Side-chain replacements in a nanobody directed at a DUF4878 protein

A single tryptophan lay among the residues of the modelled binding site, in the company of a phenylalanine and several arginines. The target was a DUF4878 domain-containing protein from a Thermoleophilaceae bacterium, and the binder was a nanobody. All structures and binding effects described here came from computation, not experiment.

Target sequence: MRRLSLIAMLLCAALAGCGSTPEDEAEQTVRDWIKAFNARDPKICTELYSEKFIKTTLRSSGKRGQRRCLRQLERFGPKGSTEITLRTIDKTVKTGDIISVSSQIETNGTQGRLTFNLTESDGKWRIDAVG

Starting nanobody: QVQLVESGGSLVQPGGSLRLSCAASGRTYPIKVRGWFRQAPGKEREFVAAINRILSITNYADSAKGRFTLSRDNTKNTVYLQMNSLKPDDTAVYYCAADLGLSVDFDADEYNYWGQGTQVTVSS

Predicted starting complex, target first:
Amino acid sequence: MRRLSLIAMLLCAALAGCGSTPEDEAEQTVRDWIKAFNARDPKICTELYSEKFIKTTLRSSGKRGQRRCLRQLERFGPKGSTEITLRTIDKTVKTGDIISVSSQIETNGTQGRLTFNLTESDGKWRIDAVG
Amino acid sequence: QVQLVESGGSLVQPGGSLRLSCAASGRTYPIKVRGWFRQAPGKEREFVAAINRILSITNYADSAKGRFTLSRDNTKNTVYLQMNSLKPDDTAVYYCAADLGLSVDFDADEYNYWGQGTQVTVSS
């Protein structure tokens, strides 16, 4: 365990660019969002959305903001009723402190697009906006 | 910084049809959900229908199912409510509402922006 971690870190340094880039982390947050949405998993509210998302999009904050986020997640119906399939990520662009992830999706078989804007807080790239 | 303007309300006979429009202007690109609510005299505002343009999902109140249909024109930033088989009980002021979230919510308190309303009157 500890030796594998040290070897991985050394190999990362030797291979230049080892480790996840901010773009890779942002894309992983988007994939996690899709899974959490489909599972109705509260982590979409507690881990994947930023405080800015809760404040600006849900017009709330703190514990009340978290409750509102969970209630809105519930309004998509039980697990299995509204499902999003990620078809592809078209483009991931970092502009200053913001990463924009553009994706093609299907919602219950209907094709569409989602674009995510993410910023970093507490070492994690979180979703500020979905459009 | 979003303005919603409803139009298309009028007087119609029972069994008739109307098409309501809700045009949005201002900083509209964050808007994902447009909803229709109605309020009859002496009654509380009630949910009619809502549409999410991003996920292409809709929600209809039981009183609207089978008779009312949402549609949208993204180039005009406009949502339509086609109302068929109108009944006197459909008489109300119809309000358009908009929200930045993704859920097609029946709760009026979840909507941030509201229009001024358009009157629909169905008389026998």

Residues were numbered sequentially along each chain, without an antibody scheme. Initially, the binder's CDR2 lay against target Phe76, Ile84, Leu114 and Gly131, while CDR3 reached Trp33, Phe76 and the arginines at 59, 68, 71 and 75. Each mutant was compared with the parent sequence, meaning the best design up to that point.

The binder with D105R was predicted to bind far less avidly than the parent sequence. Asp105 in CDR3 had formed a salt bridge with target Arg75, whereas the mutant yielded no reliable complex. Placing one positive charge against another probably turned attraction into repulsion.

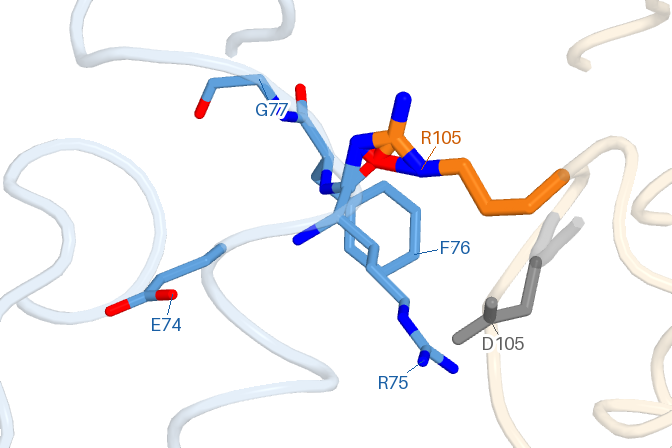
D105R near target Arg75 and Phe76, with the old side chain gray, the new one orange and target residues blue. In every panel, a dashed line is a polar contact in that particular model; the text counts only contacts that most of the models share.

With G101Y, L102D and D105F, binding was expected to decrease sharply. Gly101 had grazed target Thr57 and Gln72, Leu102 had rested on Trp33 and Phe76, and Asp105 had paired with Arg75. No dependable arrangement emerged. A carboxylate would suit that aromatic surface poorly, although the three replacements could not be separated.

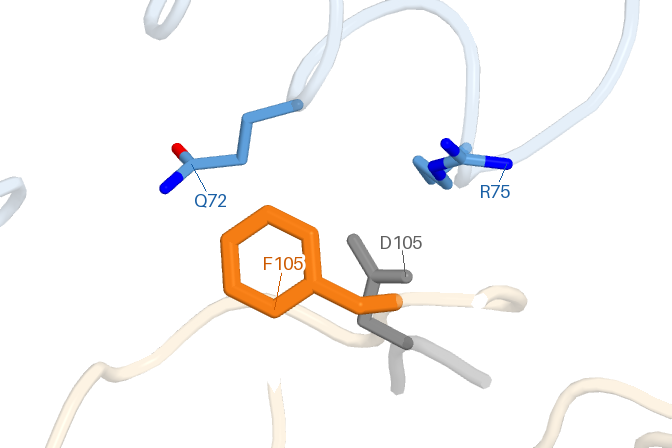
D105F beside target Gln72 and Arg75.

According to the prediction, the F106K mutant bound worse than the parent sequence. Phe106 had lain against target Arg75, but lysine found no lasting partner. CDR2 gained contacts with target Thr82 and Thr107, while binder Asp109 and Asn112 lost hydrogen bonds to Arg68 and Arg59, respectively. An uncharged ring presumably suited the arginine better than another cation did.

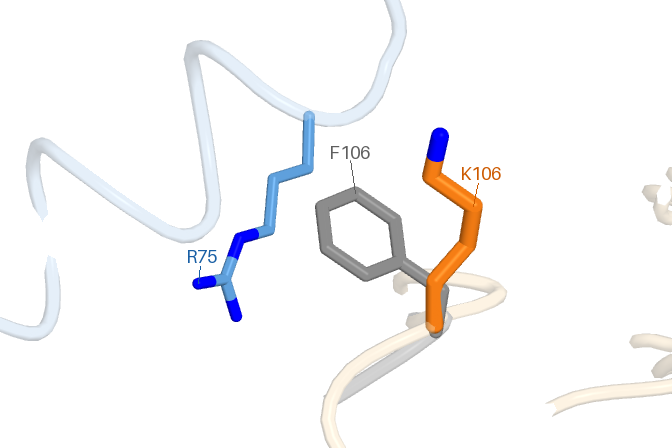
F106K beside target Arg75.

Predicted binding under S103D was severely impaired. Ser103 had fitted against target Gln72 and Phe76, and with aspartate the binder could not be placed with confidence. Despite the arginines nearby, this spot may have been too confined or too nonpolar for a carboxylate.

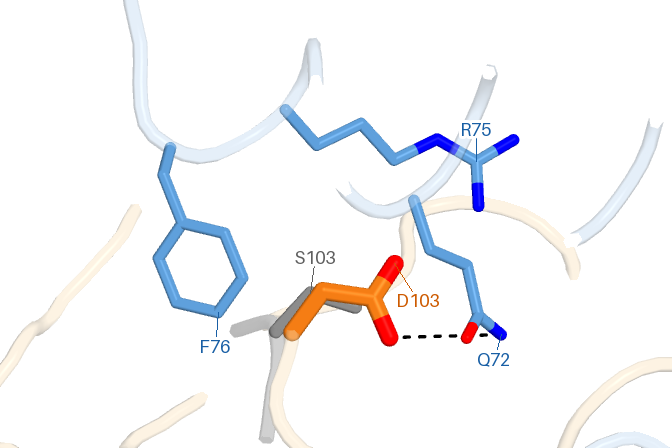
S103D among target Gln72, Arg75 and Phe76.

In terms of modelled binding, the I54L mutant was improved. Leucine in CDR2 met target Leu114 and Gly131 just as isoleucine had, while binder Leu55 gained contact with Thr107 and binder Ile57 with Thr82. Moving the side-chain branch away from the backbone may have let the loop settle more closely. This mutant became the parent sequence.

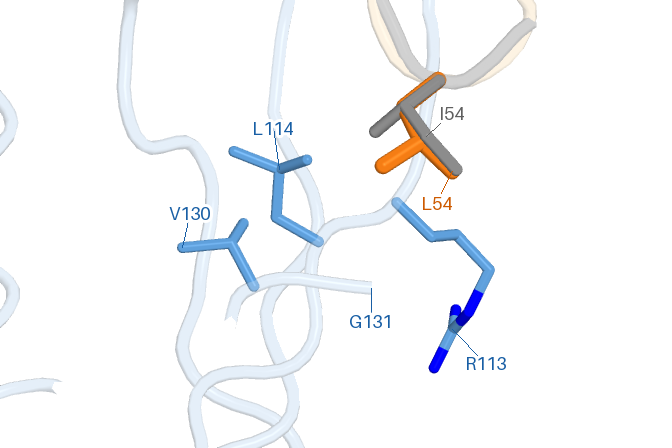
I54L beside target Leu114 and Gly131.

The binder with L55R was expected to bind much less avidly than the parent sequence. Leu55 had nestled among target Ile84, Thr107 and Leu114, and the arginine mutant gave no trustworthy structure. This largely hydrophobic patch probably could not accommodate a long, charged side chain.

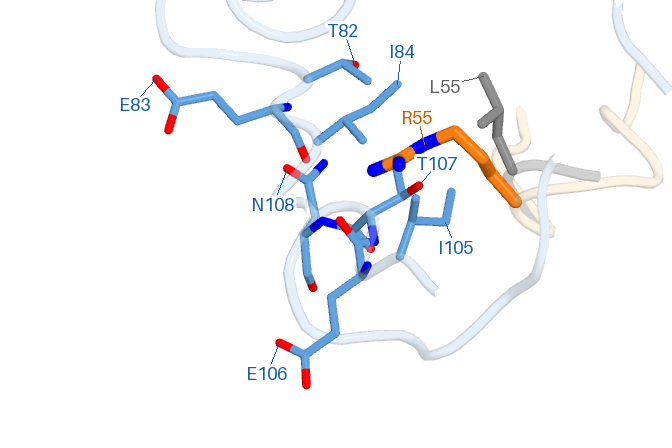
L55R, laid onto the earlier design's pose, near target Ile84, Ile105 and Thr107.

Once L54I, L55N and L100F were introduced, predicted binding fell steeply. Leu54 and Leu55 had covered the target surface around Leu114, and Leu100 in CDR3 had touched Thr57; the mutant's placement was uncertain. Beyond undoing the earlier gain at 54, the combination put a polar amide on a hydrophobic patch and added bulk at 100, either of which could have contributed.

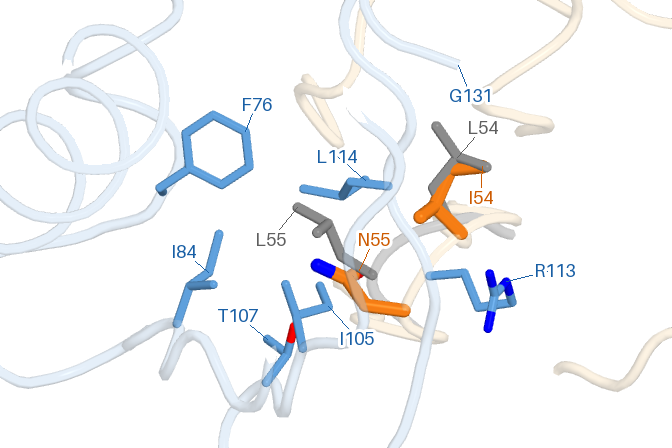
L55N and L54I, laid onto the earlier design's pose, near target Phe76, Ile84 and Leu114.

The prediction had the L54V, I57D and D105N mutant binding far worse than the parent sequence. Again no reliable complex was obtained. The replacements shortened the side chain facing target Leu114, put a charge where Ile57 had met Phe76 and Thr82, and neutralized a partner of Arg75. Their individual shares remained unknown.

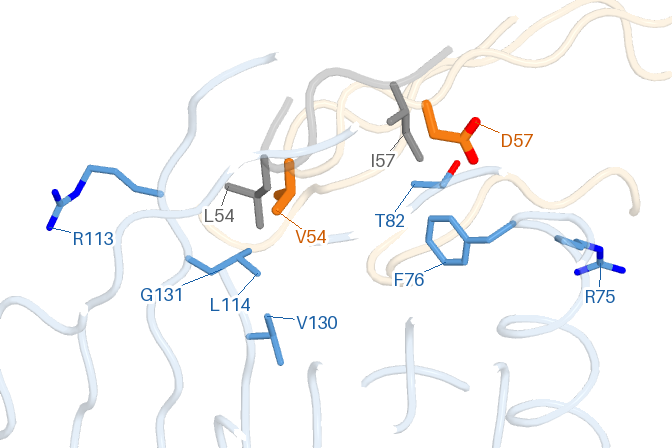
L54V and I57D with target Phe76, Thr82, Leu114 and Gly131.

Computed binding under L54F was greatly impaired. Phenylalanine still reached target Leu114 and Gly131, as leucine had. Binder Leu55 exchanged its packing against Thr107 for a backbone hydrogen bond and gained Phe76, while binder Lys32 added packing against Val130. These contacts did not explain the loss, though the ring may have been too bulky.

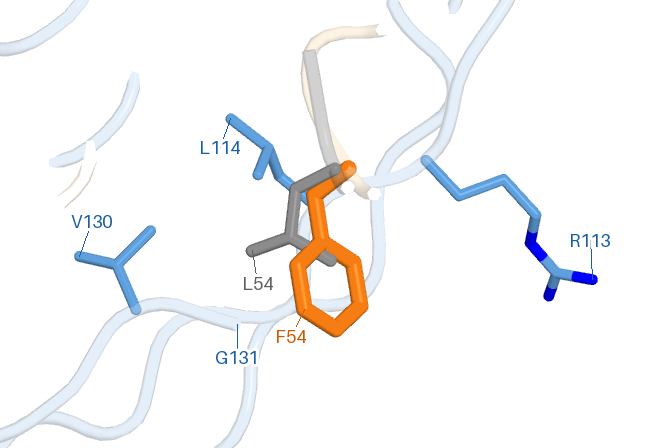
L54F beside target Leu114, Val130 and Gly131.

As for predicted binding, the L100I, L102A and Y111I mutant was heavily impaired. Leu100 had contacted target Thr57, Leu102 had met Trp33 and Phe76, and Tyr111 had only brushed Arg59. No convincing fit was found. Withdrawing most of a leucine from the aromatic pair was a plausible cause, but was not tested alone.

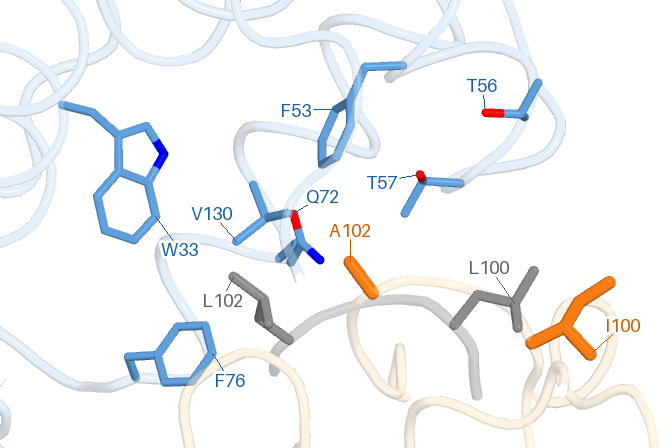
L102A and L100I near target Trp33, Thr57 and Phe76.

The binder with S103A, V104P and D105S was predicted to bind more avidly than the parent sequence. Ala103 kept serine's packing against target Gln72 and Phe76, added Arg75, and hydrogen-bonded to Gln72 through its backbone. Pro104 reached Phe76, whereas valine had lacked a steady partner. Ser105 offered Arg75 a hydrogen bond in place of the salt bridge, and binder Asp107 and Glu110 now paired with that arginine. Glu110 gave up its bridge to Arg68, and binder Leu55 left Thr107. Proline may have stiffened the loop, but the gain belonged to the three replacements together, and all were carried forward.

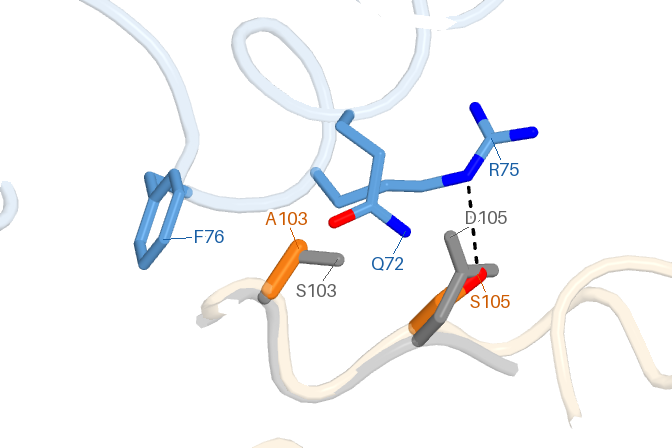
S103A and D105S beside target Gln72, Arg75 and Phe76.

With S56P, binding was expected to decrease relative to the parent sequence. Ser56 in CDR2 had scarcely reached target Thr110, whereas proline packed against both Thr107 and Thr110. Binder Asp109, however, lost its backbone hydrogen bond to Arg68. The added packing may not have repaid the constraint that proline imposed on the loop.

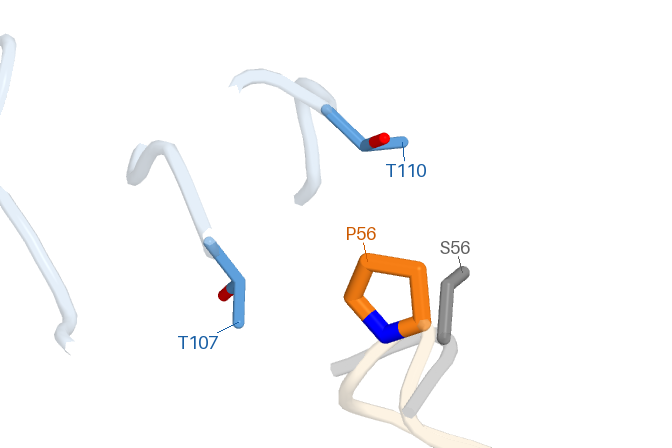
S56P beside target Thr107 and Thr110.

According to the prediction, the N112A mutant bound better than the parent sequence. Alanine kept asparagine's packing against target Arg59 but lost its hydrogen bond, and binder Leu102 lost a contact with Val130. The contacts offered no clear reason for the gain, which suggested that this hydrogen bond was dispensable. The replacement was retained.

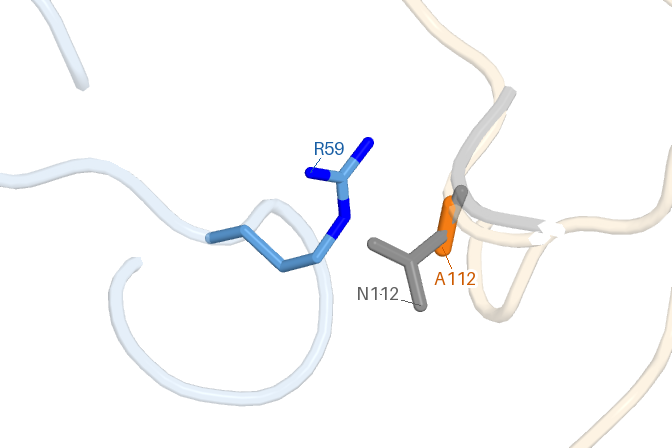
N112A beside target Arg59.

Modelled binding under I57V, F106P and D107E was essentially preserved. Val57 kept target Phe76 but lost Thr82, Pro106 lay against Arg75 as phenylalanine had, and Glu107 only skimmed Arg75, losing aspartate's salt bridge. Binder Leu55 regained Thr107 and Leu102 formed a backbone hydrogen bond to Gln72, perhaps compensating. The parent sequence was kept.

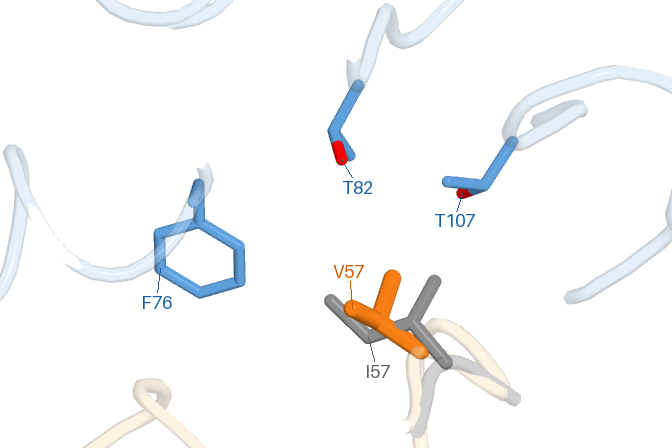
I57V near target Phe76, Thr82 and Thr107.

In computed binding, the L102F, S105F and D109W mutant was strongly impaired. Phe102 retained target Trp33 but exchanged Phe76 for Val130, and Phe105 touched Gln72 in place of Arg75. Trp109 engaged Arg59 and Arg68, which aspartate had hardly reached. Binder Lys32 and Ala103 lost their hydrogen bonds to Val130 and Gln72, and Leu100 left Thr57. Together, the large aromatic side chains appeared to displace the loop.

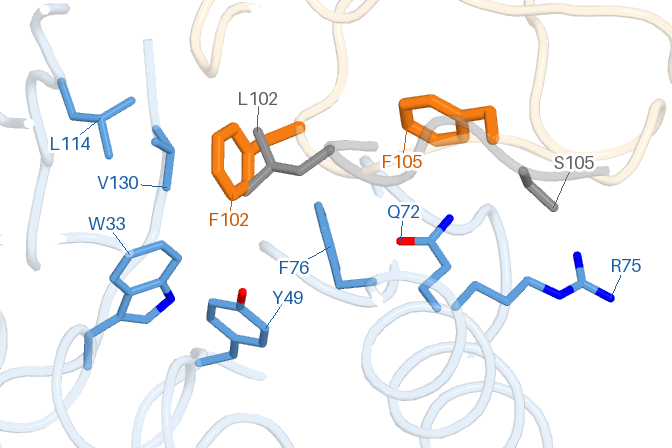
L102F and S105F near target Trp33, Gln72, Arg75 and Phe76.

The binder with I57V, S105D and A108E was expected to bind about as avidly as the parent sequence. Val57 again lost target Thr82, Asp105 restored its salt bridge with Arg75, and Glu108, like alanine, had no stable partner. Binder Glu110 recovered Arg68, but Leu102 left Trp33, and the hydrogen bonds from Lys32 and Ala103 disappeared. Gains and losses seemingly cancelled, and the replacements were not adopted.

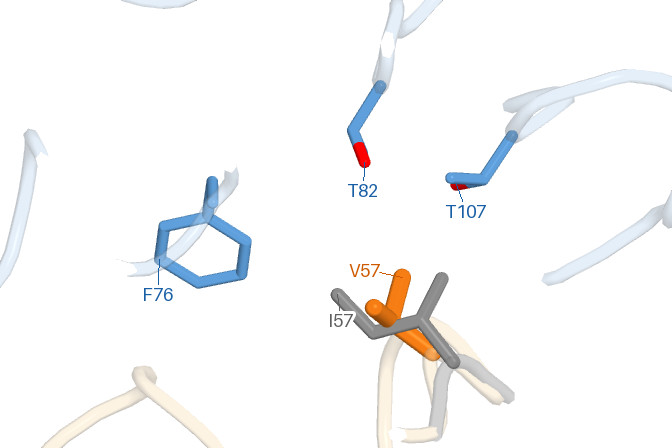
I57V with target Phe76, Thr82 and Thr107.

The best design overall carried I54L, S103A, V104P, D105S and N112A. Its interface was modelled with confidence, and it was predicted to bind far better than the starting nanobody.

Final nanobody: QVQLVESGGSLVQPGGSLRLSCAASGRTYPIKVRGWFRQAPGKEREFVAAINRLLSITNYADSAKGRFTLSRDNTKNTVYLQMNSLKPDDTAVYYCAADLGLAPSFDADEYAYWGQGTQVTVSS

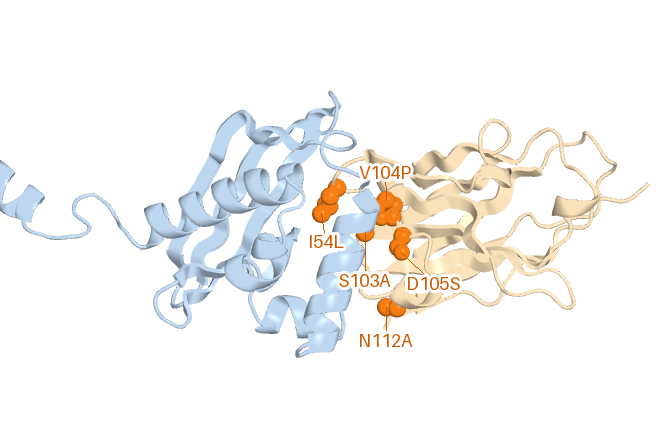
The final complex, with the target pale blue, the binder pale orange and side chains that differ from the start as orange spheres.

The predictions favored aliphatic side chains on the target's hydrophobic surface: leucine at binder position 54 against Leu114 and Gly131, leucine at 55 against Phe76, Ile84 and Leu114, isoleucine or perhaps valine at 57, and leucine at 102 against Trp33 and Phe76. The evidence for 57 and 102 came only from combined replacements. Alanine at 103 and proline at 104 completed the cover of Phe76, while Lys32 bonded to the backbone of target Val130.

Around the target's arginines, the models preferred neutral or acidic partners: serine or aspartate at binder position 105, an uncharged ring at 106, carboxylates at 107 and 110 facing Arg75, and Asp99 and Ala112 beside Arg59. They disfavored positive charge at 55, 105 and 106, aspartate at 103, phenylalanine at 54, proline at 56, and several bulky aromatics added to CDR3 at once.